# Mutating a minibinder against a transglutaminase-like protein

The starting design is a 75-residue minibinder directed at a transglutaminase-like domain-containing protein from Actinomycetota. All structures and binding effects described here are computed, not measured.

Target sequence: MTRYRVSHRTSYRYGLAVNDAYSVACLLPRPRPHQEVVDARVITDPVPDELDELLDVFGNRIVQIGVHHRHDAFDITATSTVDVGVQDVPDVAWSWEEVARRAAVLRGAESLAVGPYRASTSASTPVRRHDLLDALADKIFLRNRPIVEAVHALSHEIFESFVFDSTATDWATPVDTVLEQRRGVCQDFAHLAVAVLRRVGLPGSYISGYIETEPPPGQPKSIGADASHAWCSTWIPEHGWLDFDPTNDQLPPERHVTVGWGRDYADVAPVRGVVLGPSAQQIMTVAVDVSRVSPSPAAESGRSRN

Starting design: DDQSIKIFDEGKVKDIDEMDADEVVDALIRLFGTPKDRRFARLWRRLDELLYEGSNREEIEEIIAELFKERRRRR

Here is the predicted structure of the unmutated complex.
């Protein structure tokens, strides 16, 4: 496993002091088969009137934050240390149709764990351009295609045919717009991939986390150069969830730290909330650092180390 | 009197006057999720009803005001 240290700072500066705010943060990484959480914490400035950690219905760690007094700035800092392993890519003969049929008839605990990810959401369903979604799905999900090959083709098709453009979309951009313009950011591409998966009866999960970036050769990595990231996953019988990153065309993802997952962005937005105050311009900044660290030596009963 | 209501995430801060009413309702429902906290269950059910009945600005603002009133009462 690779040990990562993550620092995620989000800062709001209000032009005029605001009176009250309520926020929900999904910034504390959760454990998964290829990820172990060593530590994680969230602090804010100002000191909040309320700060409560709980699990959501997806099993994500969320923090409810209330600042119920006048303030002109709001800073959220999340720090975590996680050990991340390499996900296995299954060597399975399942066709995508067989996976879809198996997902549709799950029972008991598996149905509860997988079923919500088969259901459409507004962010993963076109209102007008069903034709473009269907065309994309038909290109990828060929008759009897092995599931791993289909997922790879989905990832690659989005990577090759869509342009990363941070100016083209916002948090509420519908899949119709992404299909029409063929431009977006990691959030849009994760939503698109999930839309295609669900369209053909496969479970699709939206994953929120971080990705470590590499500096240009011969240069040190800049502080805050890493990113919040979004990717996706589908379920495969007897294997479980297979992650892929259509933004970077990676199956499995590399250098990724998972925070949580849900049906779409809104289930796992890193920070969101409501603020009450005078109307004024505000400045928002985000800085993410992901660095590799050496694991701390394990304590051992009765044995010397070195 | 000069108070506005803004919804925010890491990408942006928007005044609800700049958003469609249904977008505001969806954002508020997602913010609360399925509450385990009974204090907010009433507000969550009201938000859920607005998705089916159609939303209006005045009801949305009333729900938001009541949300903050209940949060302040935690003390």
């Amino acid at each position: 496993m690779t040990r990562y240290r993550v620092s995620h700072r989000t800062s709001y500066r209000y032009g005029l002091a605001v009176n009250d705010a309520y926020s929900v943060a999904c910034l504390l990484p959760r454990p998964r088969p290829h990820q172990e959480v060593v530590d994680a914490r969230v602090i804010t400035d100002p000191v909040p009137d309320e700060l409560d950690e709980l699990l959501d219905v997806f099993g994500n760690r969320i923090v409810q934050i209330g600042v119920h007094h006048r303030h002109d700035a709001f800073d959220i800092t999340a720090t975590s240390t996680v050990d991340v392993g390499v996900q296995d890519v299954p060597d399975v003969a399942w066709s995508w149709e067989e996976v879809a049929r198996r997902a549709a008839v799950l029972r008991g605990a598996e149905s509860l764990a997988v079923g919500p990810y088969r259901a459409s959401t507004s962010a993963s369903t076109p209102v007008r351009r069903h034709d473009l979604l269907d065309a994309l799905a038909d290109k990828i999900f060929l008759r009897n295609r092995p599931i791993v090959e289909a997922v790879h083709a989905l990832s690659h098709e989005i990577f090759e045919s869509f342009v990363f453009d941070s100016t083209a979309t916002d948090w509420a951009t519908p899949v119709d717009t992404v299909l029409e313009q063929r431009r977006g950011v990691c959030q849009d591409f994760a939503h698109l991939a999930v839309a295609v998966l669900r369209r053909v009866g496969l479970p699709g999960s939206y994953i929120s986390g971080y990705i470590e970036t590499e500096p240009p050769p011969g240069q040190p990595k800049s502080i805050g150069a890493d990113a919040s990231h979004a990717w996706c996953s589908t379920w495969i019988p007897e294997h479980g969830w297979l992650d892929f990153d259509p933004t970077n065309d990676q199956l499995p993802p590399e250098r990724h730290v998972t925070v949580g997952w849900g049906r779409d962005y809104a289930d796992v937005a890193p920070v969101r909330g409501v603020v009450l105050g005078p109307s004024a311009q505000q400045i928002m900044t985000v800085a993410v650092d992901v660095s590799r660290v050496s694991p701390s030596p394990a304590a051992e009963s009765g044995r010397s180390r070195n | 009197d000069d108070q506005s209501i803004k919804i925010f995430d890491e990408g942006k801060v928007k005044d609800i006057d700049e958003m469609d009413a249904d977008e505001v309702v969806d954002a508020l429902i997602r913010l609360f999720g399925t509450p385990k906290d009974r204090r907010f269950a009433r507000l969550w059910r009201r938000l859920d009803e607005l998705l089916y009945e159609g939303s209006n600005r005045e009801e949305i603002e009333e729900i938001i005001a009541e949300l903050f009133k209940e949060r302040r009462r935690r003390r």

The binder's first strand pairs with the target's strand from G273 to G277, placing binder F8 against target Y12 and V275. Binder L31, F32, I64 and F68 cover a patch around target Y22 and V274, while binder R30 forms salt bridges with target D264 and D267.

Each round mutates the baseline, the best design so far, and only improvements are carried forward. Mutated positions are the binder's, and the residues they contact are the target's.

## Round 1: positions 8, 32 and 74

The mutations are F to K at position 8, F to A at position 32 and R to L at position 74. F8 lies against Y12 and R272 through V275, F32 touches Y22, and R74 has no steady partner.

The modelled interaction gets much weaker. K8 keeps the backbone pairing and hydrogen-bonds to Y14 and S23, but leaves R272 and V274. A32 loses Y22, and L74 grazes E50. Removing both aromatic rings probably costs nonpolar packing.

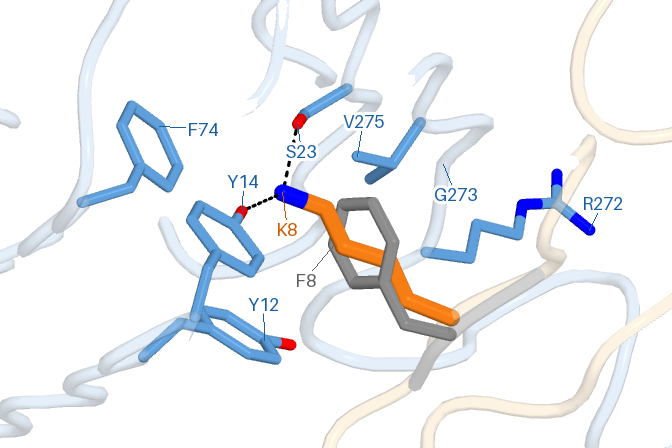
F to K at position 8 near target Y12, Y14 and S23, with the old side chain gray, the new one orange and target residues blue. Only one of the repeated predictions is pictured each time, with dashes for its possible hydrogen bonds; only those that persist from model to model count as bonds in the text.

## Round 2: positions 4, 13 and 23

This round combines S to F at position 4, V to Y at position 13 and E to W at position 23. S4 hydrogen-bonds to the G277 backbone, V13 touches Q282, and E23 is free.

Computed binding goes down. Y13 adds Y12, Y14 and V275, and W23 reaches A123 and A172. F4 cannot make serine's side-chain hydrogen bond, a possible cost despite the added packing.

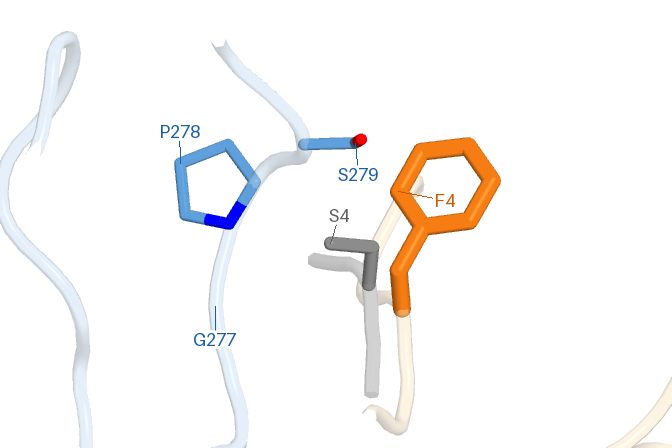
S to F at position 4 beside target G277, P278 and S279.

## Round 3: position 71

R to K at position 71 replaces a third-helix residue that only brushes Q64.

Predicted binding is essentially unchanged. K71 meets Y22 and H68 and forms a salt bridge with E50, but these contacts bring no evident advantage.

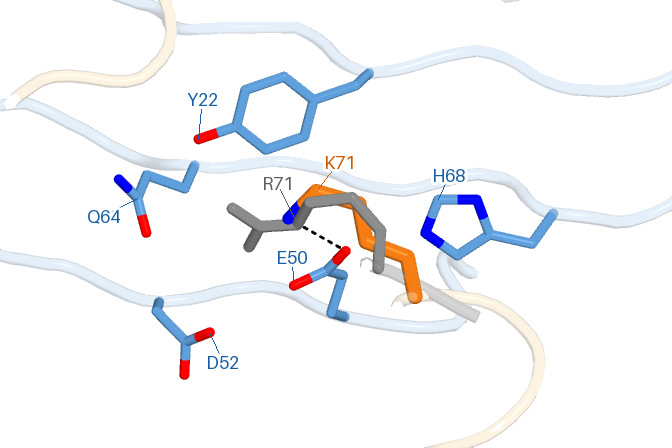
R to K at position 71 near target Y22, E50 and H68.

## Round 4: positions 3, 14 and 68

Here the mutations are Q to L at position 3, K to V at position 14 and F to I at position 68. Q3 touches G277, K14 has no partner, and F68 rests on Y22.

The combination is expected to hurt. L3 retains G277, V14 remains free, and I68 touches D20 and Y22. Binder R30 loses its salt bridge to D264. That or the missing ring could be responsible.

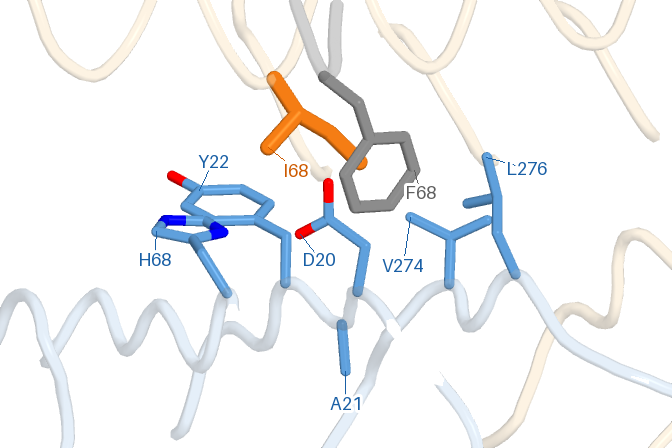
F to I at position 68 near target D20 and Y22.

## Round 5: positions 10, 12 and 69

E to G at position 10 accompanies K to N at position 12 and K to E at position 69. E10 contacts H8, T10, P270, V271 and V286, K12 leans on W171, and K69 is free.

Computed binding holds level. G10 hydrogen-bonds to Y12 and V271 through its backbone, N12 hydrogen-bonds to W171, and E69 sits near the like-charged E50. The glutamate at position 10 appears dispensable in this combination.

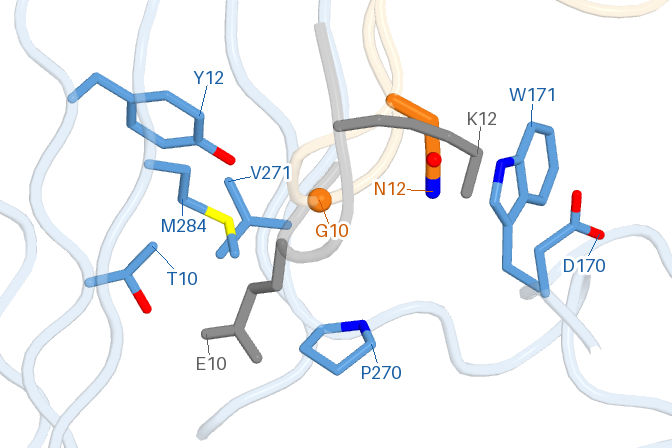
E to G at position 10 and K to N at position 12 near target Y12, W171 and V271.

## Round 6: positions 13, 30 and 31

The mutations are V to K at position 13, R to A at position 30 and L to I at position 31. V13 touches Q282, R30 pairs with D264 and D267, and L31 covers V24 and R272 through V274.

By the model, binding is about as likely as before. K13 hydrogen-bonds to Q282, and I31 trades V24 for Y22. A30 gives up the salt bridges, perhaps offset by a new one between binder D9 and target R272.

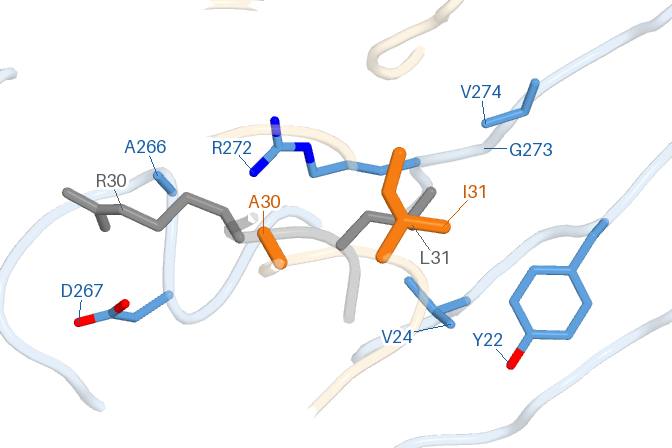
L to I at position 31 and R to A at position 30 near target Y22, D267 and R272.

## Round 7: position 34

T to H at position 34 alters a loop residue with no steady target contact.

The modelled interaction gets stronger, and this design becomes the baseline. H34 lies against L54, D56 and I62. Its ring probably extends the interface onto a partly nonpolar surface that threonine does not reach.

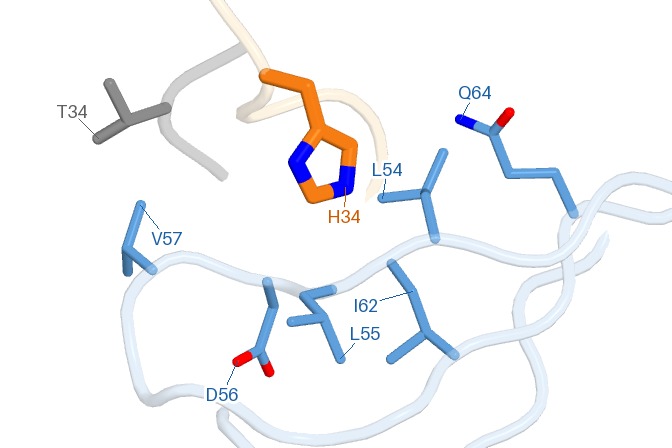
T to H at position 34 near target L54, D56 and I62.

## Round 8: positions 8, 10 and 31

F to L at position 8 joins E to R at position 10 and L to I at position 31. F8 spans Y12 and R272 through V275, E10 contacts H8, T10 and V271 among others, and L31 covers Y22, V24 and R272 through V274.

Computed binding falls sharply. The binder shifts: L8 leaves R272 and V274, R10 moves to W171 and Y265, and I31 loses Y22 and V274. Since round 6 tolerates I31, positions 8 and 10 are the likelier causes.

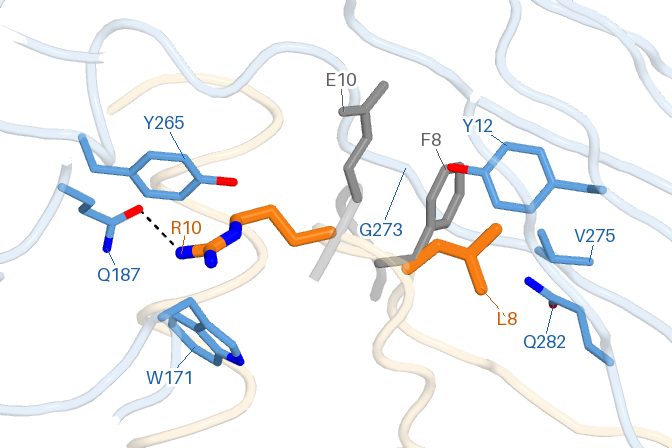
F to L at position 8 and E to R at position 10 near target Y12, W171 and Y265.

## Round 9: position 56

N to P at position 56 changes a loop residue that makes no lasting contact with the target.

This is predicted to impair binding. P56 makes no contact either, yet binder H34 loses L54 and binder R30 loses D264. Proline may constrain the loop and disturb the interface indirectly.

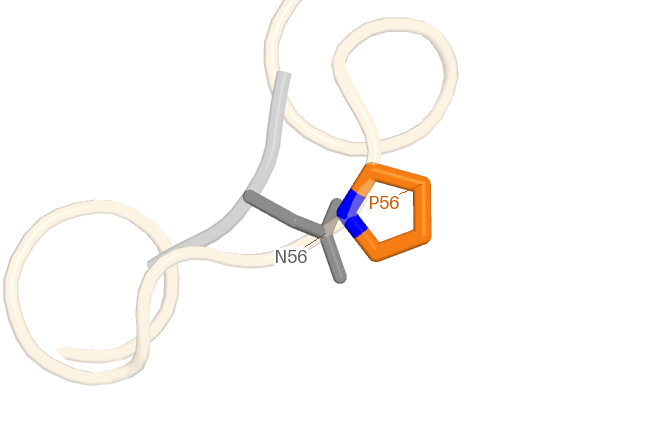
N to P at position 56, with the old binder laid onto the new pose and no target residue close enough to draw.

## Round 10: positions 5, 74 and 75

The mutations are I to W at position 5, R to T at position 74 and R to H at position 75. I5 touches L276, R74 now forms salt bridges with E50 and D52, and R75 skims D49 and E50.

The design is less likely to bind, by the model. W5 spreads over V274 through L276, but T74 and H75 disengage, and binder S4 loses a hydrogen bond to G277. Losing positive charge beside an acidic patch may outweigh the added packing.

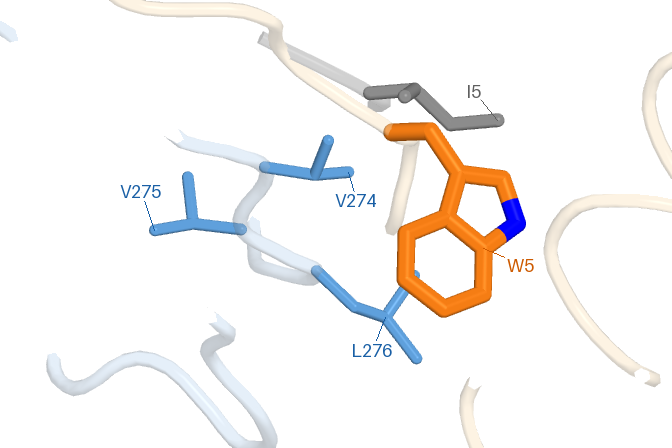
I to W at position 5 beside target V274, V275 and L276.

## Round 11: positions 12, 31 and 65

This round brings K to N at position 12, L to I at position 31 and A to I at position 65. K12 touches W171, L31 covers Y22, V24 and R272 through V274, and A65 is free.

Computed binding goes up, and all three mutations enter the baseline. N12 retains W171, I31 keeps all but V24, and I65 just reaches L276. Binder E10 gains hydrogen bonds to Y12 and V271. A better-seated strand is plausible, but no single mutation can be credited.

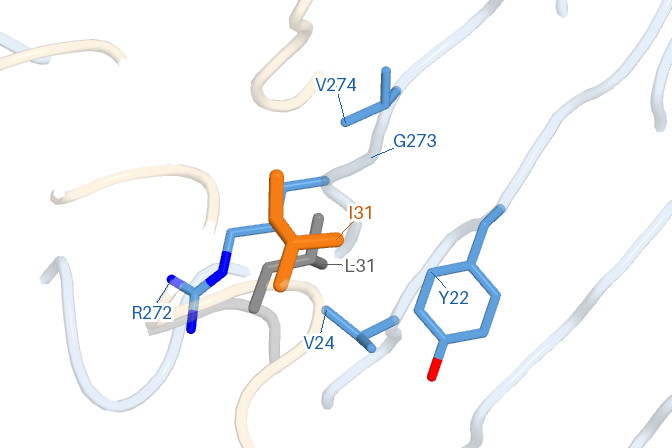
L to I at position 31 near target Y22, V24 and V274.

## Round 12: position 27

A to I at position 27 enlarges a first-helix residue with no steady partner.

The modelled interaction becomes far weaker. I27 presses on R272, while binder F8 and D9 both lose that residue and D9 also loses its packing against Y265. The branched side chain probably crowds R272 away from the binder's strand.

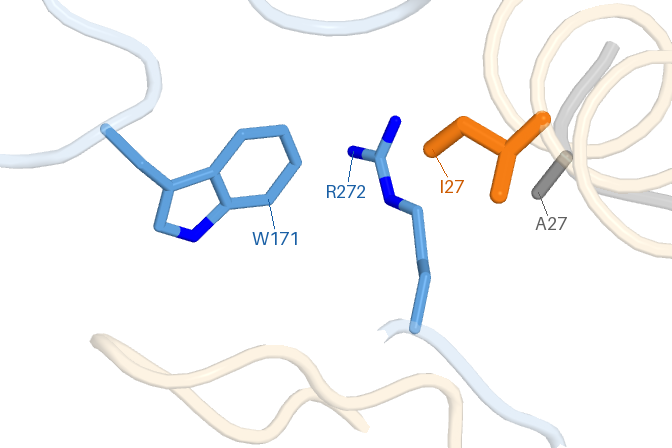
A to I at position 27 near target W171 and R272.

## Round 13: positions 4, 27 and 71

S to R at position 4 comes with A to I at position 27 and R to K at position 71. S4 hydrogen-bonds to G277, A27 is free, and R71 now touches Y22 and pairs with E50.

The set is expected to hurt considerably. R4 loses the side-chain hydrogen bond, and K71 keeps the salt bridge. I27 again meets R272 as binder F8 leaves it, which, given round 12, could account for the decline.

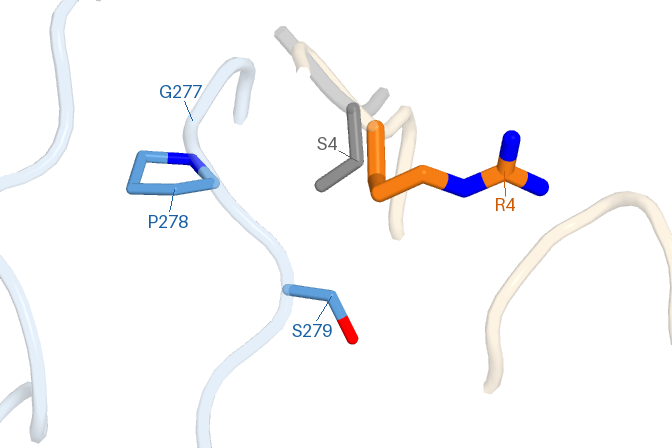
S to R at position 4 beside target G277, P278 and S279.

## Round 14: position 8

F to N at position 8 replaces the ring lying against Y12, V271, R272, G273 and V275.

Predicted binding weakens. N8 keeps the backbone pairing and hydrogen-bonds to Q282, but packs only against Y12. A polar contact apparently cannot replace the ring's broad coverage.

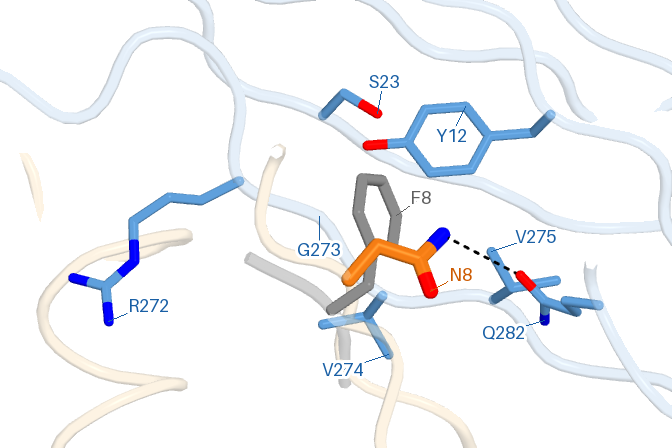
F to N at position 8 near target Y12, G273 and Q282.

## Round 15: position 68

F to Y at position 68 adds a hydroxyl to a ring that now sits among D20, A21, Y22, V274 and L276.

Computed binding drops steeply. Y68 touches only Y22 and target H68, and binder R71 loses its salt bridge to E50. The hydroxyl probably fits poorly in this snug, largely nonpolar site, pushing the ring out.

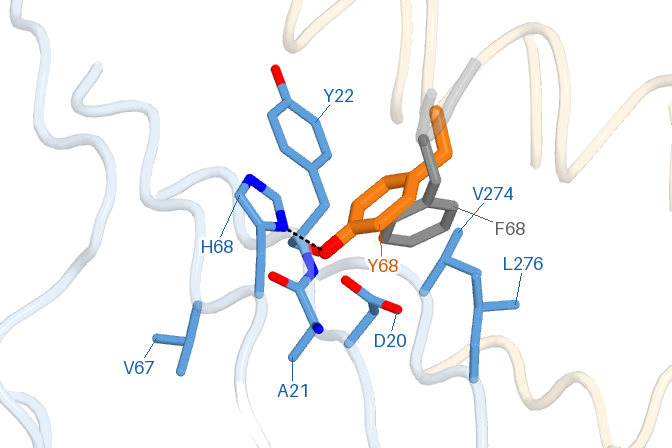
F to Y at position 68 near target Y22, H68, V274 and L276.

## Round 16: positions 10, 12 and 72

The mutations are E to R at position 10, N to H at position 12 and R to N at position 72. E10 hydrogen-bonds to Y12 and V271, N12 touches W171, and R72 forms a salt bridge with D20.

Binding becomes much less likely, by the model. R10 reaches Q187 and Y265 but loses Y12, H12 retains W171, and N72 hydrogen-bonds to H68 while losing D20. Arginine at position 10 is a suspect shared with round 8, though it is never tested alone.

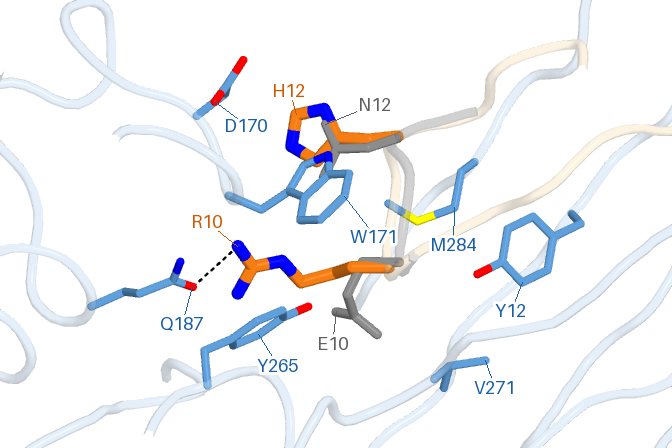
E to R at position 10 and N to H at position 12 near target W171, Q187 and Y265.

## Round 17: position 31

I to V at position 31 shortens the side chain covering Y22 and R272 through V274.

The mutation is predicted to impair binding. V31 has the same partners, so the contacts alone do not explain this. Valine may simply fill the space less completely.

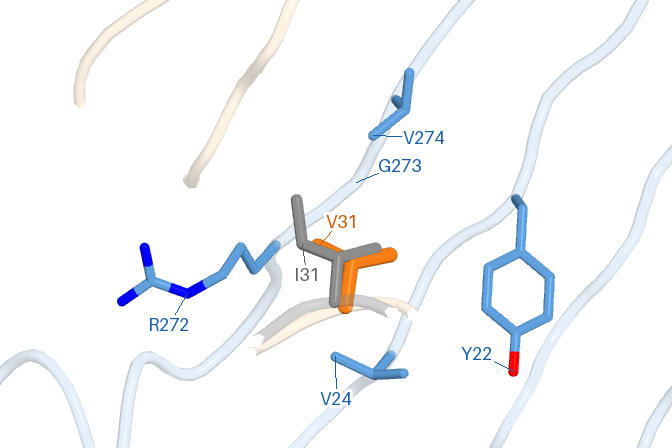
I to V at position 31 near target Y22, R272 and V274.

## The final design and what the target favors

The best design comes from round 11 and is predicted to bind far better than the start, with a confidently modelled interface. It carries K to N at position 12, L to I at position 31, T to H at position 34 and A to I at position 65.

Final design: DDQSIKIFDEGNVKDIDEMDADEVVDALIRIFGHPKDRRFARLWRRLDELLYEGSNREEIEEIIIELFKERRRRR

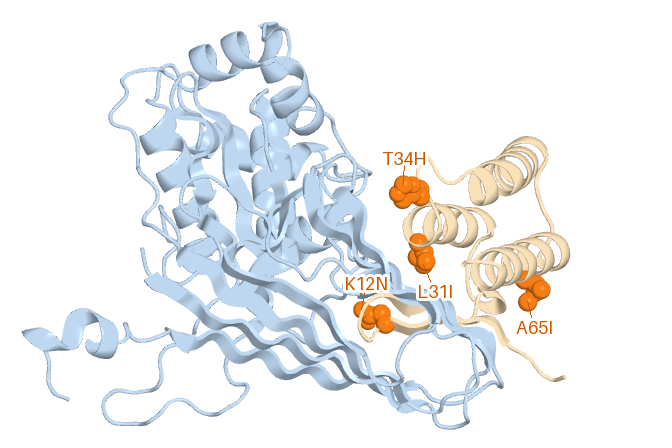
The final complex, with the target pale blue, the binder pale orange and side chains that differ from the start as orange spheres.

The predictions favor a binder strand paired with target G273 through G277, with phenylalanine at position 8 and, less certainly, serine at position 4. Around target Y22 and V274, they favor isoleucine or leucine at position 31 and phenylalanine at position 68, probably supported by binder F32. Histidine at position 34 extends the interface to target L54. Binder R71, R72 and R74 complement target D20, E50 and D52, although their individual value is unresolved.

The model disfavors bulk at position 27, valine at position 31, proline at position 56, tyrosine at position 68 and probably arginine at position 10. Close-fitting nonpolar side chains around an undisturbed strand pairing appear to matter more than extra contacts.